The target was the copper chaperone PCu(A)C from Pseudomonadota, and the sequence used may represent one domain of the protein. The site combined a loop running from Ser39 to Pro45, strands bearing Tyr49, His75, Met86, His108 and Met110, and neighbouring loops around Pro104 and Ala145. All structures and effects on binding described here came from a structure prediction model, with none measured in a laboratory.

Target sequence: MIRALARPALLGAALLATGLAGCGEAPVLRVDHAYVRLSAVKGNPSAAYFTVHGGPAATRLLSVTSPFVVKSELHASMQHNGAAMMMPERAIDVPAKAELTFAPGGRHAMFYDVNESVKPGGRIPLVFTFADNSRIEVTAPVIAAGDSAPKE

The starting design was a helical minibinder of 89 residues: GFDFSDERFSERDKERAGLALIRRMRRGDEKGVRRFYRELRRLVRRVKSRRDRREAYIYLAYLFTADDKEARAVFRQLMRFLRRVLRRQ

In silico complex, binder last:
Amino acid sequence: MIRALARPALLGAALLATGLAGCGEAPVLRVDHAYVRLSAVKGNPSAAYFTVHGGPAATRLLSVTSPFVVKSELHASMQHNGAAMMMPERAIDVPAKAELTFAPGGRHAMFYDVNESVKPGGRIPLVFTFADNSRIEVTAPVIAAGDSAPKE
Amino acid sequence: GFDFSDERFSERDKERAGLALIRRMRRGDEKGVRRFYRELRRLVRRVKSRRDRREAYIYLAYLFTADDKEARAVFRQLMRFLRRVLRRQ
């Protein structure tokens, strides 16, 4: 007498659960976890950090700007002949569905001549411009050089 | 404080100087932090190559916007870079 018939019912339930997990949400090009760390030296450049989430198609991040910032550059820390180098990049590839984290030790946006009205504990508007003509606007918290990164 | 131009400035001296900078930044010691900046900038201005000087200024700018862990690493990288470049010229 074979009780293997209970296994088909269990497999059917597992397949339904697997099917639901496999039908995840469609990817959307978006930016989150953005913050600006002000320089510890007044008048010196500051850094912006953030996470870019790729949408359904590949694109490129062209710029991160703000009306409170005169000039910005995308920077990356790279290895060159066994030595670390920090180089400007004109655009950052964003593959479909990718998660690109701009964090200390990796990539960042360098902000030059940040308006003095931007203070630690405040917020700053940022505009992300992509090669597919998408523009994403976020409002990012501003922290001092000695502060911990925002958790959210 | 620290004599960043001293050719005997060891890896241990770099670590101690990096930690001292971080303590000043956490404390909000604006004068102490600016003194660190000025001393490093004096070294950067001695670099004759425009390309090397631009790279040094990028490190210098980033140093004061990084978190504590990255600031220590960037300080060591900047000092090694400057020593290598200044020795060659």

Edits were made only to the binder, and each design was compared with the working design, the best obtained up to that point.

The first design combined M25L and T65L. Binder Met25, in helix 1, had packed against target Ala40, while Thr65, in helix 3, had touched target Ser39 and Ser46 and hydrogen-bonded through its backbone to Arg37 and Tyr49. The design ranked far worse, and the model could not place it reliably on the target. A larger side chain without a hydroxyl may have fitted poorly among the serines, but the effects of the two edits could not be separated.

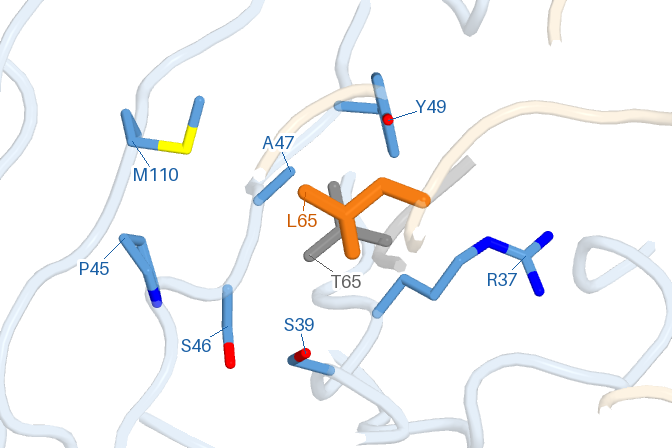
T65L is shown near target Arg37, Ser39, Ser46 and Tyr49, with the old side chain in gray, the new one in orange and target residues in blue. These views use one predicted model apiece and draw its polar contacts as dashes; some don't hold up in repeat predictions, and the text doesn't count them.

The edit A61F enlarged a helix 3 residue that had rested on target Pro45. The modelled interface deteriorated. Phe61 kept that contact and reached target Met86, His108 and Met110, but the binder shifted. Its Met25 and Glu55 found new partners, while Tyr59 and Tyr62 lost their hydrogen bonds to the target backbone at Ala84 and Gly105. The ring apparently gained its packing at the expense of the helix's original seating.

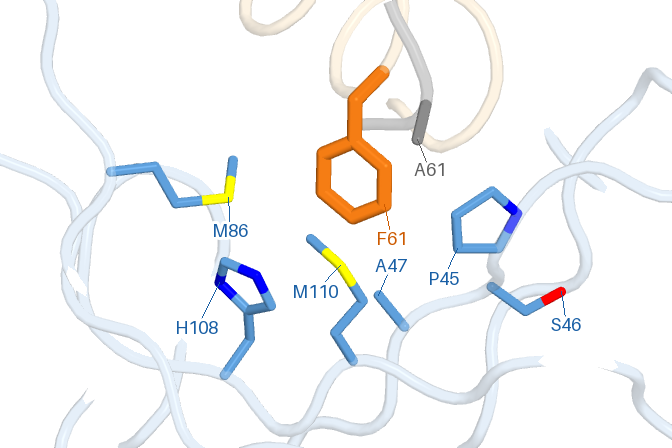
A61F is shown with target Pro45, Met86, His108 and Met110.

M25V shortened the binder side chain that lay against target Ala40. This design ranked worse. Val25 only grazed Ala40, and gains elsewhere, including a hydrogen bond from binder Tyr62 to target Tyr49, did not compensate. Valine probably lacked the reach of methionine, and its branching is also less favorable in a helix.

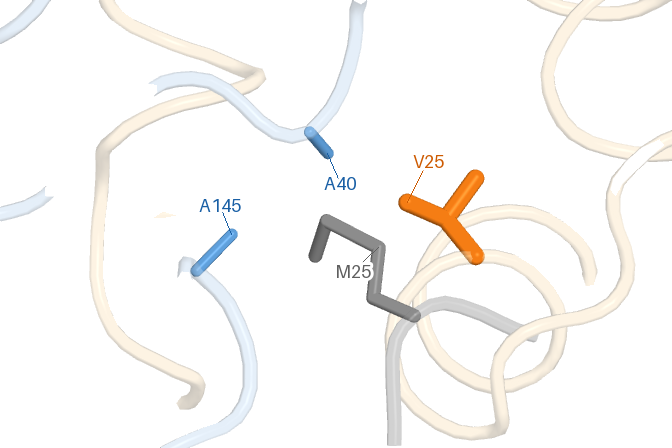
M25V is shown with target Ala40 and Ala145.

In helix 3, F64Q replaced a phenylalanine that had packed on target Ala40 and Val41 and shared a backbone hydrogen bond with Ala40. The modelled interface deteriorated sharply, leaving no dependable binding position. Glutamine could in principle make the same backbone bond, so the likelier cause was the loss of a broad nonpolar ring that held the helix against this loop.

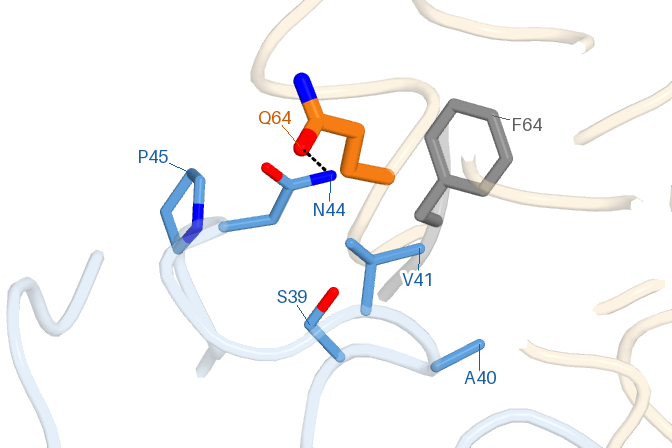
F64Q is shown beside target Ser39, Ala40, Val41 and Pro45.

The next design paired A61V with D67K. Binder Ala61 had contacted target Pro45, and Asp67, in the loop after helix 3, had contacted target Pro104. The pair ranked far worse and gave no trustworthy complex. Valine may have crowded the close approach to Pro45, or the charge reversal may have disturbed the binder loop, but either edit could have been responsible.

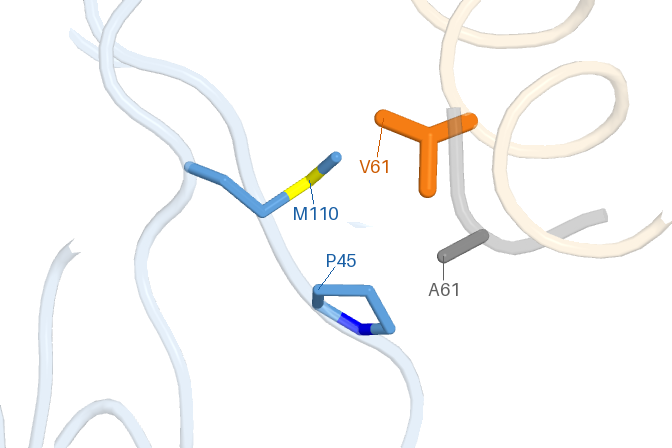
A61V is shown with target Pro45 and Met110.

E70M and Q77R were introduced together in helix 4, where Glu70 had packed on target Pro104 and Gly105 and Gln77 had only brushed target Ala84. The ranking was much worse, with the binder's placement left uncertain. Removing an acid and adding a base made an already arginine-rich binder more positive, although this design alone could not show which change mattered.

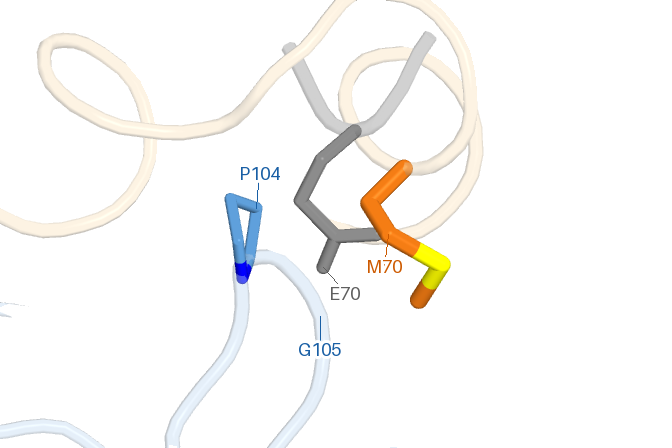
E70M is shown with target Pro104 and Gly105.

E70L then altered only the binder glutamate that faced target Pro104 and Gly105. The modelled interface deteriorated severely, and no credible arrangement emerged. Together with the methionine variant, this suggested that nonpolar packing was insufficient here. A carboxylate can accept hydrogen bonds from the exposed backbone of a loop, which neither replacement could do well.

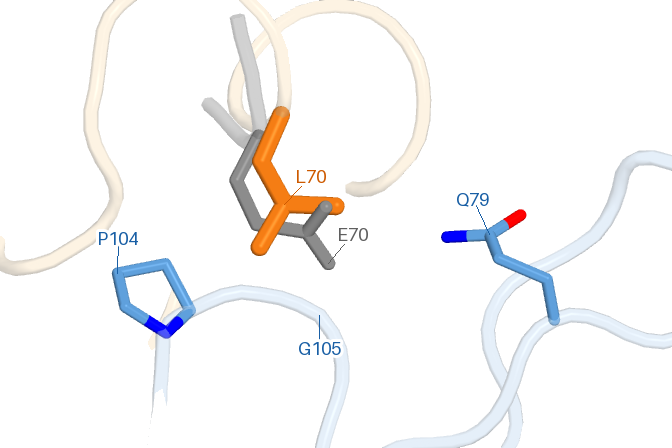
E70L is shown with target Gln79, Pro104 and Gly105.

Q77F put an aromatic ring in place of the binder glutamine at the edge of target Ala84. The design ranked worse and could not be positioned with confidence. So light an original contact did not explain the result, although the small target alanines nearby may have offered little surface for burying a ring.

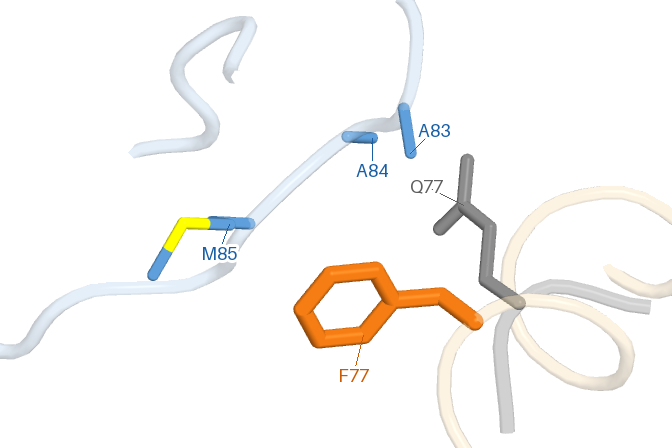
Q77F is shown with target Ala83, Ala84 and Met85.

Another design combined V33T in helix 2 with I58L in helix 3. Binder Val33 had touched target Ala40, and Ile58 had packed on target Met86 and Pro88. The modelled interface improved, and both edits entered the working design. Thr33 stayed on Ala40, while Leu58 kept Met86 and exchanged Pro88 for His75. Binder Ala61, Tyr62 and Phe64 gained hydrogen bonds to target Asn44, Tyr49 and Ser39, respectively, although binder Tyr37 and Thr65 gave up some contacts. Leucine's different branching may have let helix 3 settle more favorably, but neither edit was tested alone.

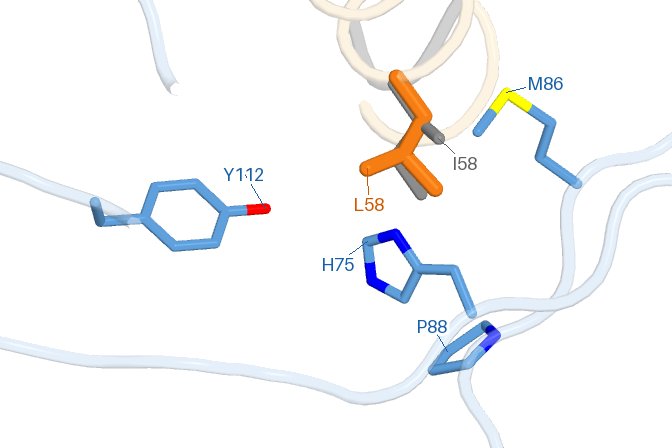
I58L is shown with target His75, Met86, Pro88 and Tyr112.

Q77E placed a negative charge on binder residue 77, which now packed on target Ala84. It ranked far worse. Glu77 touched Ala83 instead, binder Tyr59 lost target Met86, and the recently gained backbone hydrogen bonds of binder Ala61 and Phe64 disappeared. A charge may have been poorly accommodated beside the alanines. Given the phenylalanine and arginine variants, the position appeared to favor a neutral polar side chain of moderate size.

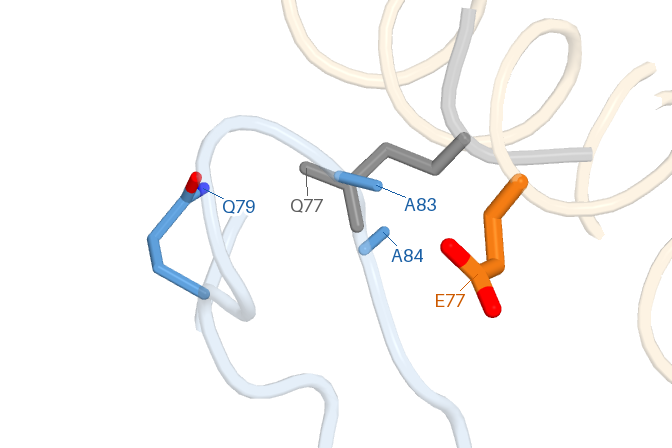
Q77E is shown with target Gln79, Ala83 and Ala84.

Y62E replaced the helix 3 tyrosine that had hydrogen-bonded to target Tyr49 and lain across Met86, His108 and Met110. The modelled interface deteriorated markedly, and the model found no convincing fit. Glutamate could not cover this largely nonpolar patch as a ring did, and burying its charge there would probably have been costly.

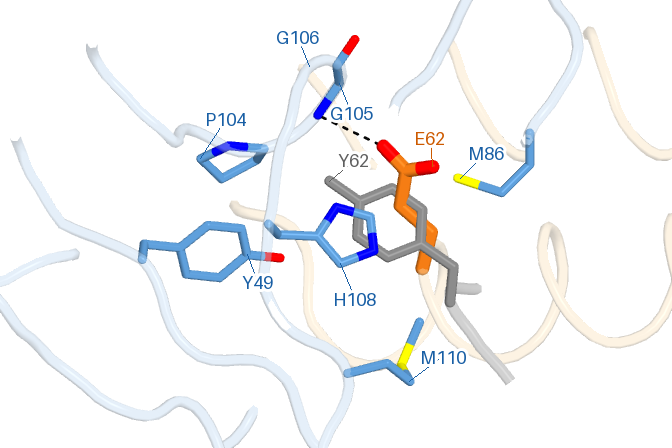
Y62E is shown with target Tyr49, Met86, His108 and Met110.

In helix 1, R26E reversed the charge of an arginine that had made only a glancing contact with target Gly146. The result ranked far worse, with no reliable placement. Repulsion from the adjacent target Asp147 was a plausible cause, since the lost contact alone seemed too slight to account for the change.

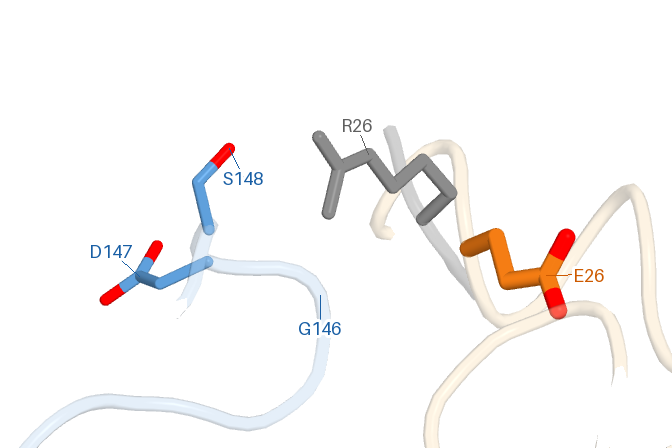
R26E is shown with target Gly146, Asp147 and Ser148.

D67Q was combined with R80Y. Binder Asp67 had packed on target Pro104, whereas Arg80, in helix 4, had no consistent target partner. This design also ranked far worse and lacked a well-defined complex. Both designs that removed Asp67 had now fared badly, consistent with a useful acid near target Arg37, but each carried a second edit that left this interpretation open.

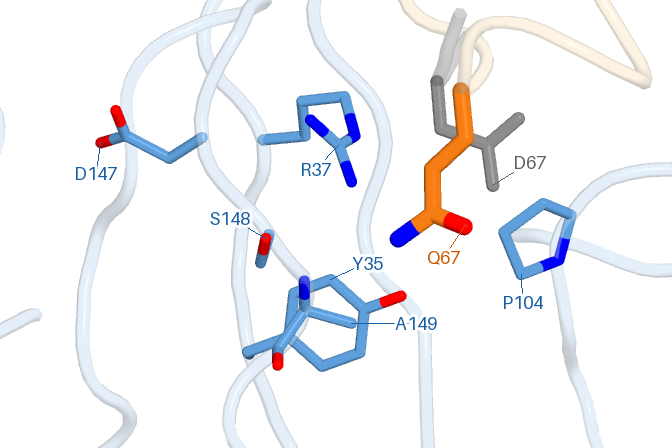
D67Q is shown with target Tyr35, Arg37, Pro104 and Asp147.

F81V reduced the size of a helix 4 residue that made no lasting contact with the target. The design ranked better, and the edit was carried forward. Binder Val81 likewise stayed clear of the target, so contacts did not explain the gain. An indirect effect on the packing of the binder's own helices was possible.

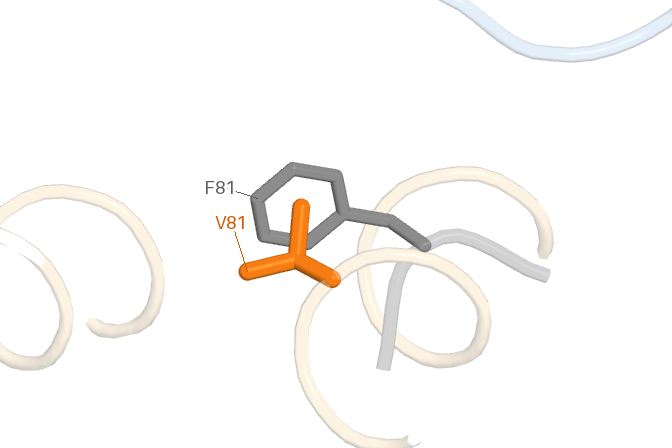
F81V is shown with no target residue close enough to be drawn.

R26H returned to the binder arginine that skimmed target Gly146. The modelled interface improved, and His26 joined the working design. It packed on both target Ala145 and Gly146, while binder Thr65 gained a hydrogen bond to target Asn44 and Glu70 lost its packing on Gly105. A compact, mostly neutral ring probably lay against this small-residue loop better than arginine did, without bringing glutamate's negative charge near Asp147.

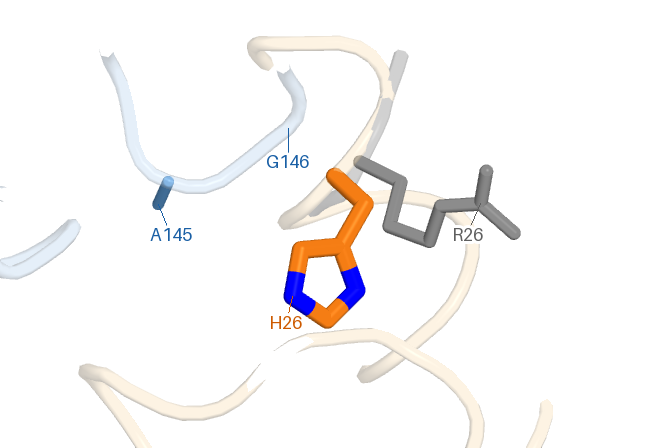
R26H is shown with target Ala145 and Gly146.

A61F and Y62E were then applied together. Binder Ala61 had packed on target Pro45 and made a backbone hydrogen bond to Asn44, and Tyr62 had engaged target Tyr49, Met86, His108 and Met110. The combination ranked worse. In a shifted complex, Phe61 covered target Pro45, Ser46, Ala47, His108 and Met110, while Glu62 scarcely reached Ser77 and Gly105. New backbone bonds formed at binder Thr65 and Ala66, but Leu58 lost target His75 and Tyr59 lost its hold on Met85 and the Met86 backbone. The new ring may have partly replaced the missing tyrosine, as Y62E alone had fared much worse, although in an earlier working design.

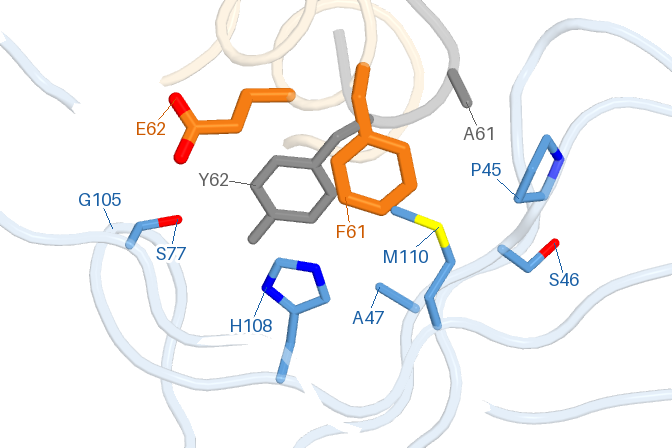
A61F and Y62E are shown with target Pro45, Ser46, Ala47, Gly105, His108 and Met110.

Y62F and T65E each removed a hydroxyl from helix 3. Binder Tyr62 had hydrogen-bonded to target Tyr49 while covering Met86, His108 and Met110. Thr65 had packed on target Ser39, Ser46 and Ala47 and hydrogen-bonded to Ser39, Asn44 and the Pro45 backbone. The modelled interface deteriorated greatly, and the binder had no secure position. Phenylalanine could not supply the bond to Tyr49, and glutamate, like leucine before it, may have been too large for the threonine's niche. Their separate contributions were unresolved.

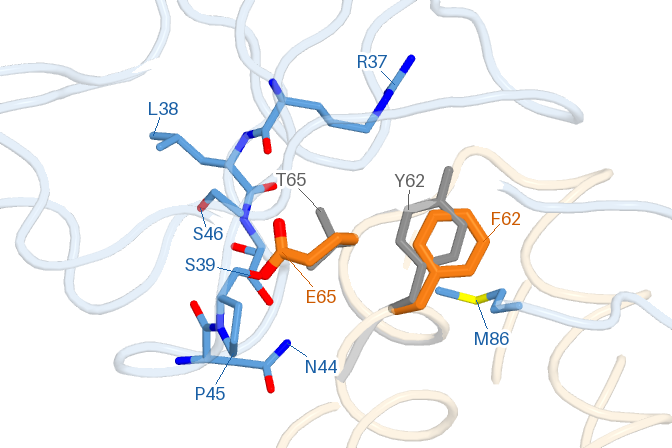
T65E and Y62F are shown laid onto the earlier design's pose, with target Arg37, Ser39, Asn44, Pro45, Ser46 and Met86.

The best design overall carried R26H, V33T, I58L and F81V. It ranked far better than the starting design, and its interface was predicted with confidence.

Final sequence: GFDFSDERFSERDKERAGLALIRRMHRGDEKGTRRFYRELRRLVRRVKSRRDRREAYLYLAYLFTADDKEARAVFRQLMRVLRRVLRRQ

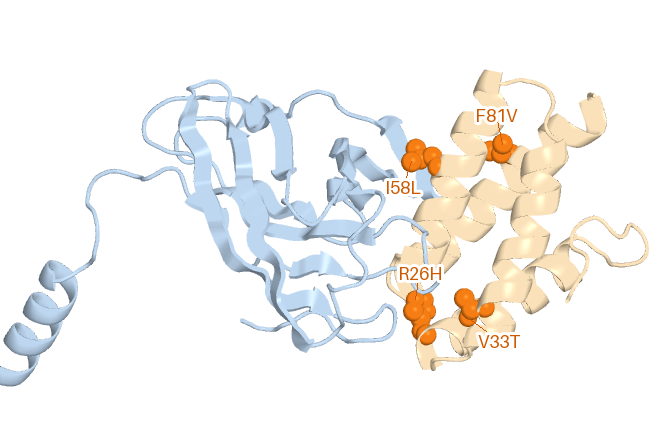
The whole final complex is shown with the target in pale blue, the binder in pale orange and the side chains that differ from the start as orange spheres.

Overall, the predictions favored an interface carried by binder helix 3. This meant a small residue at 61 against target Pro45, tyrosine at 62 across Met86, His108 and Met110 with a bond to Tyr49, and a nonpolar ring at 64 beside Val41. A small hydroxyl-bearing residue at 65 and leucine at 58, against target His75 and Met86, also appeared suitable, although both were judged only in paired edits. Binder Tyr59 added packing on target Met85 and Met86 but was never varied.

Around this core, the predictions favored methionine's reach at binder position 25 toward target Ala40, histidine at 26 against Ala145 and Gly146, and valine over phenylalanine at 81, away from the target. Glutamate was preferred at 70, where it finally hydrogen-bonded to target Ser77 and the Gly105 backbone, as were neutral glutamine at 77 beside target Ala83 and Ala84 and, less certainly, aspartate at 67. The changes to avoid were added bulk at binder positions 61 and 77, loss of the rings at 62 and 64, a nonpolar residue at 70, and negative charge at 26, 62 or 77.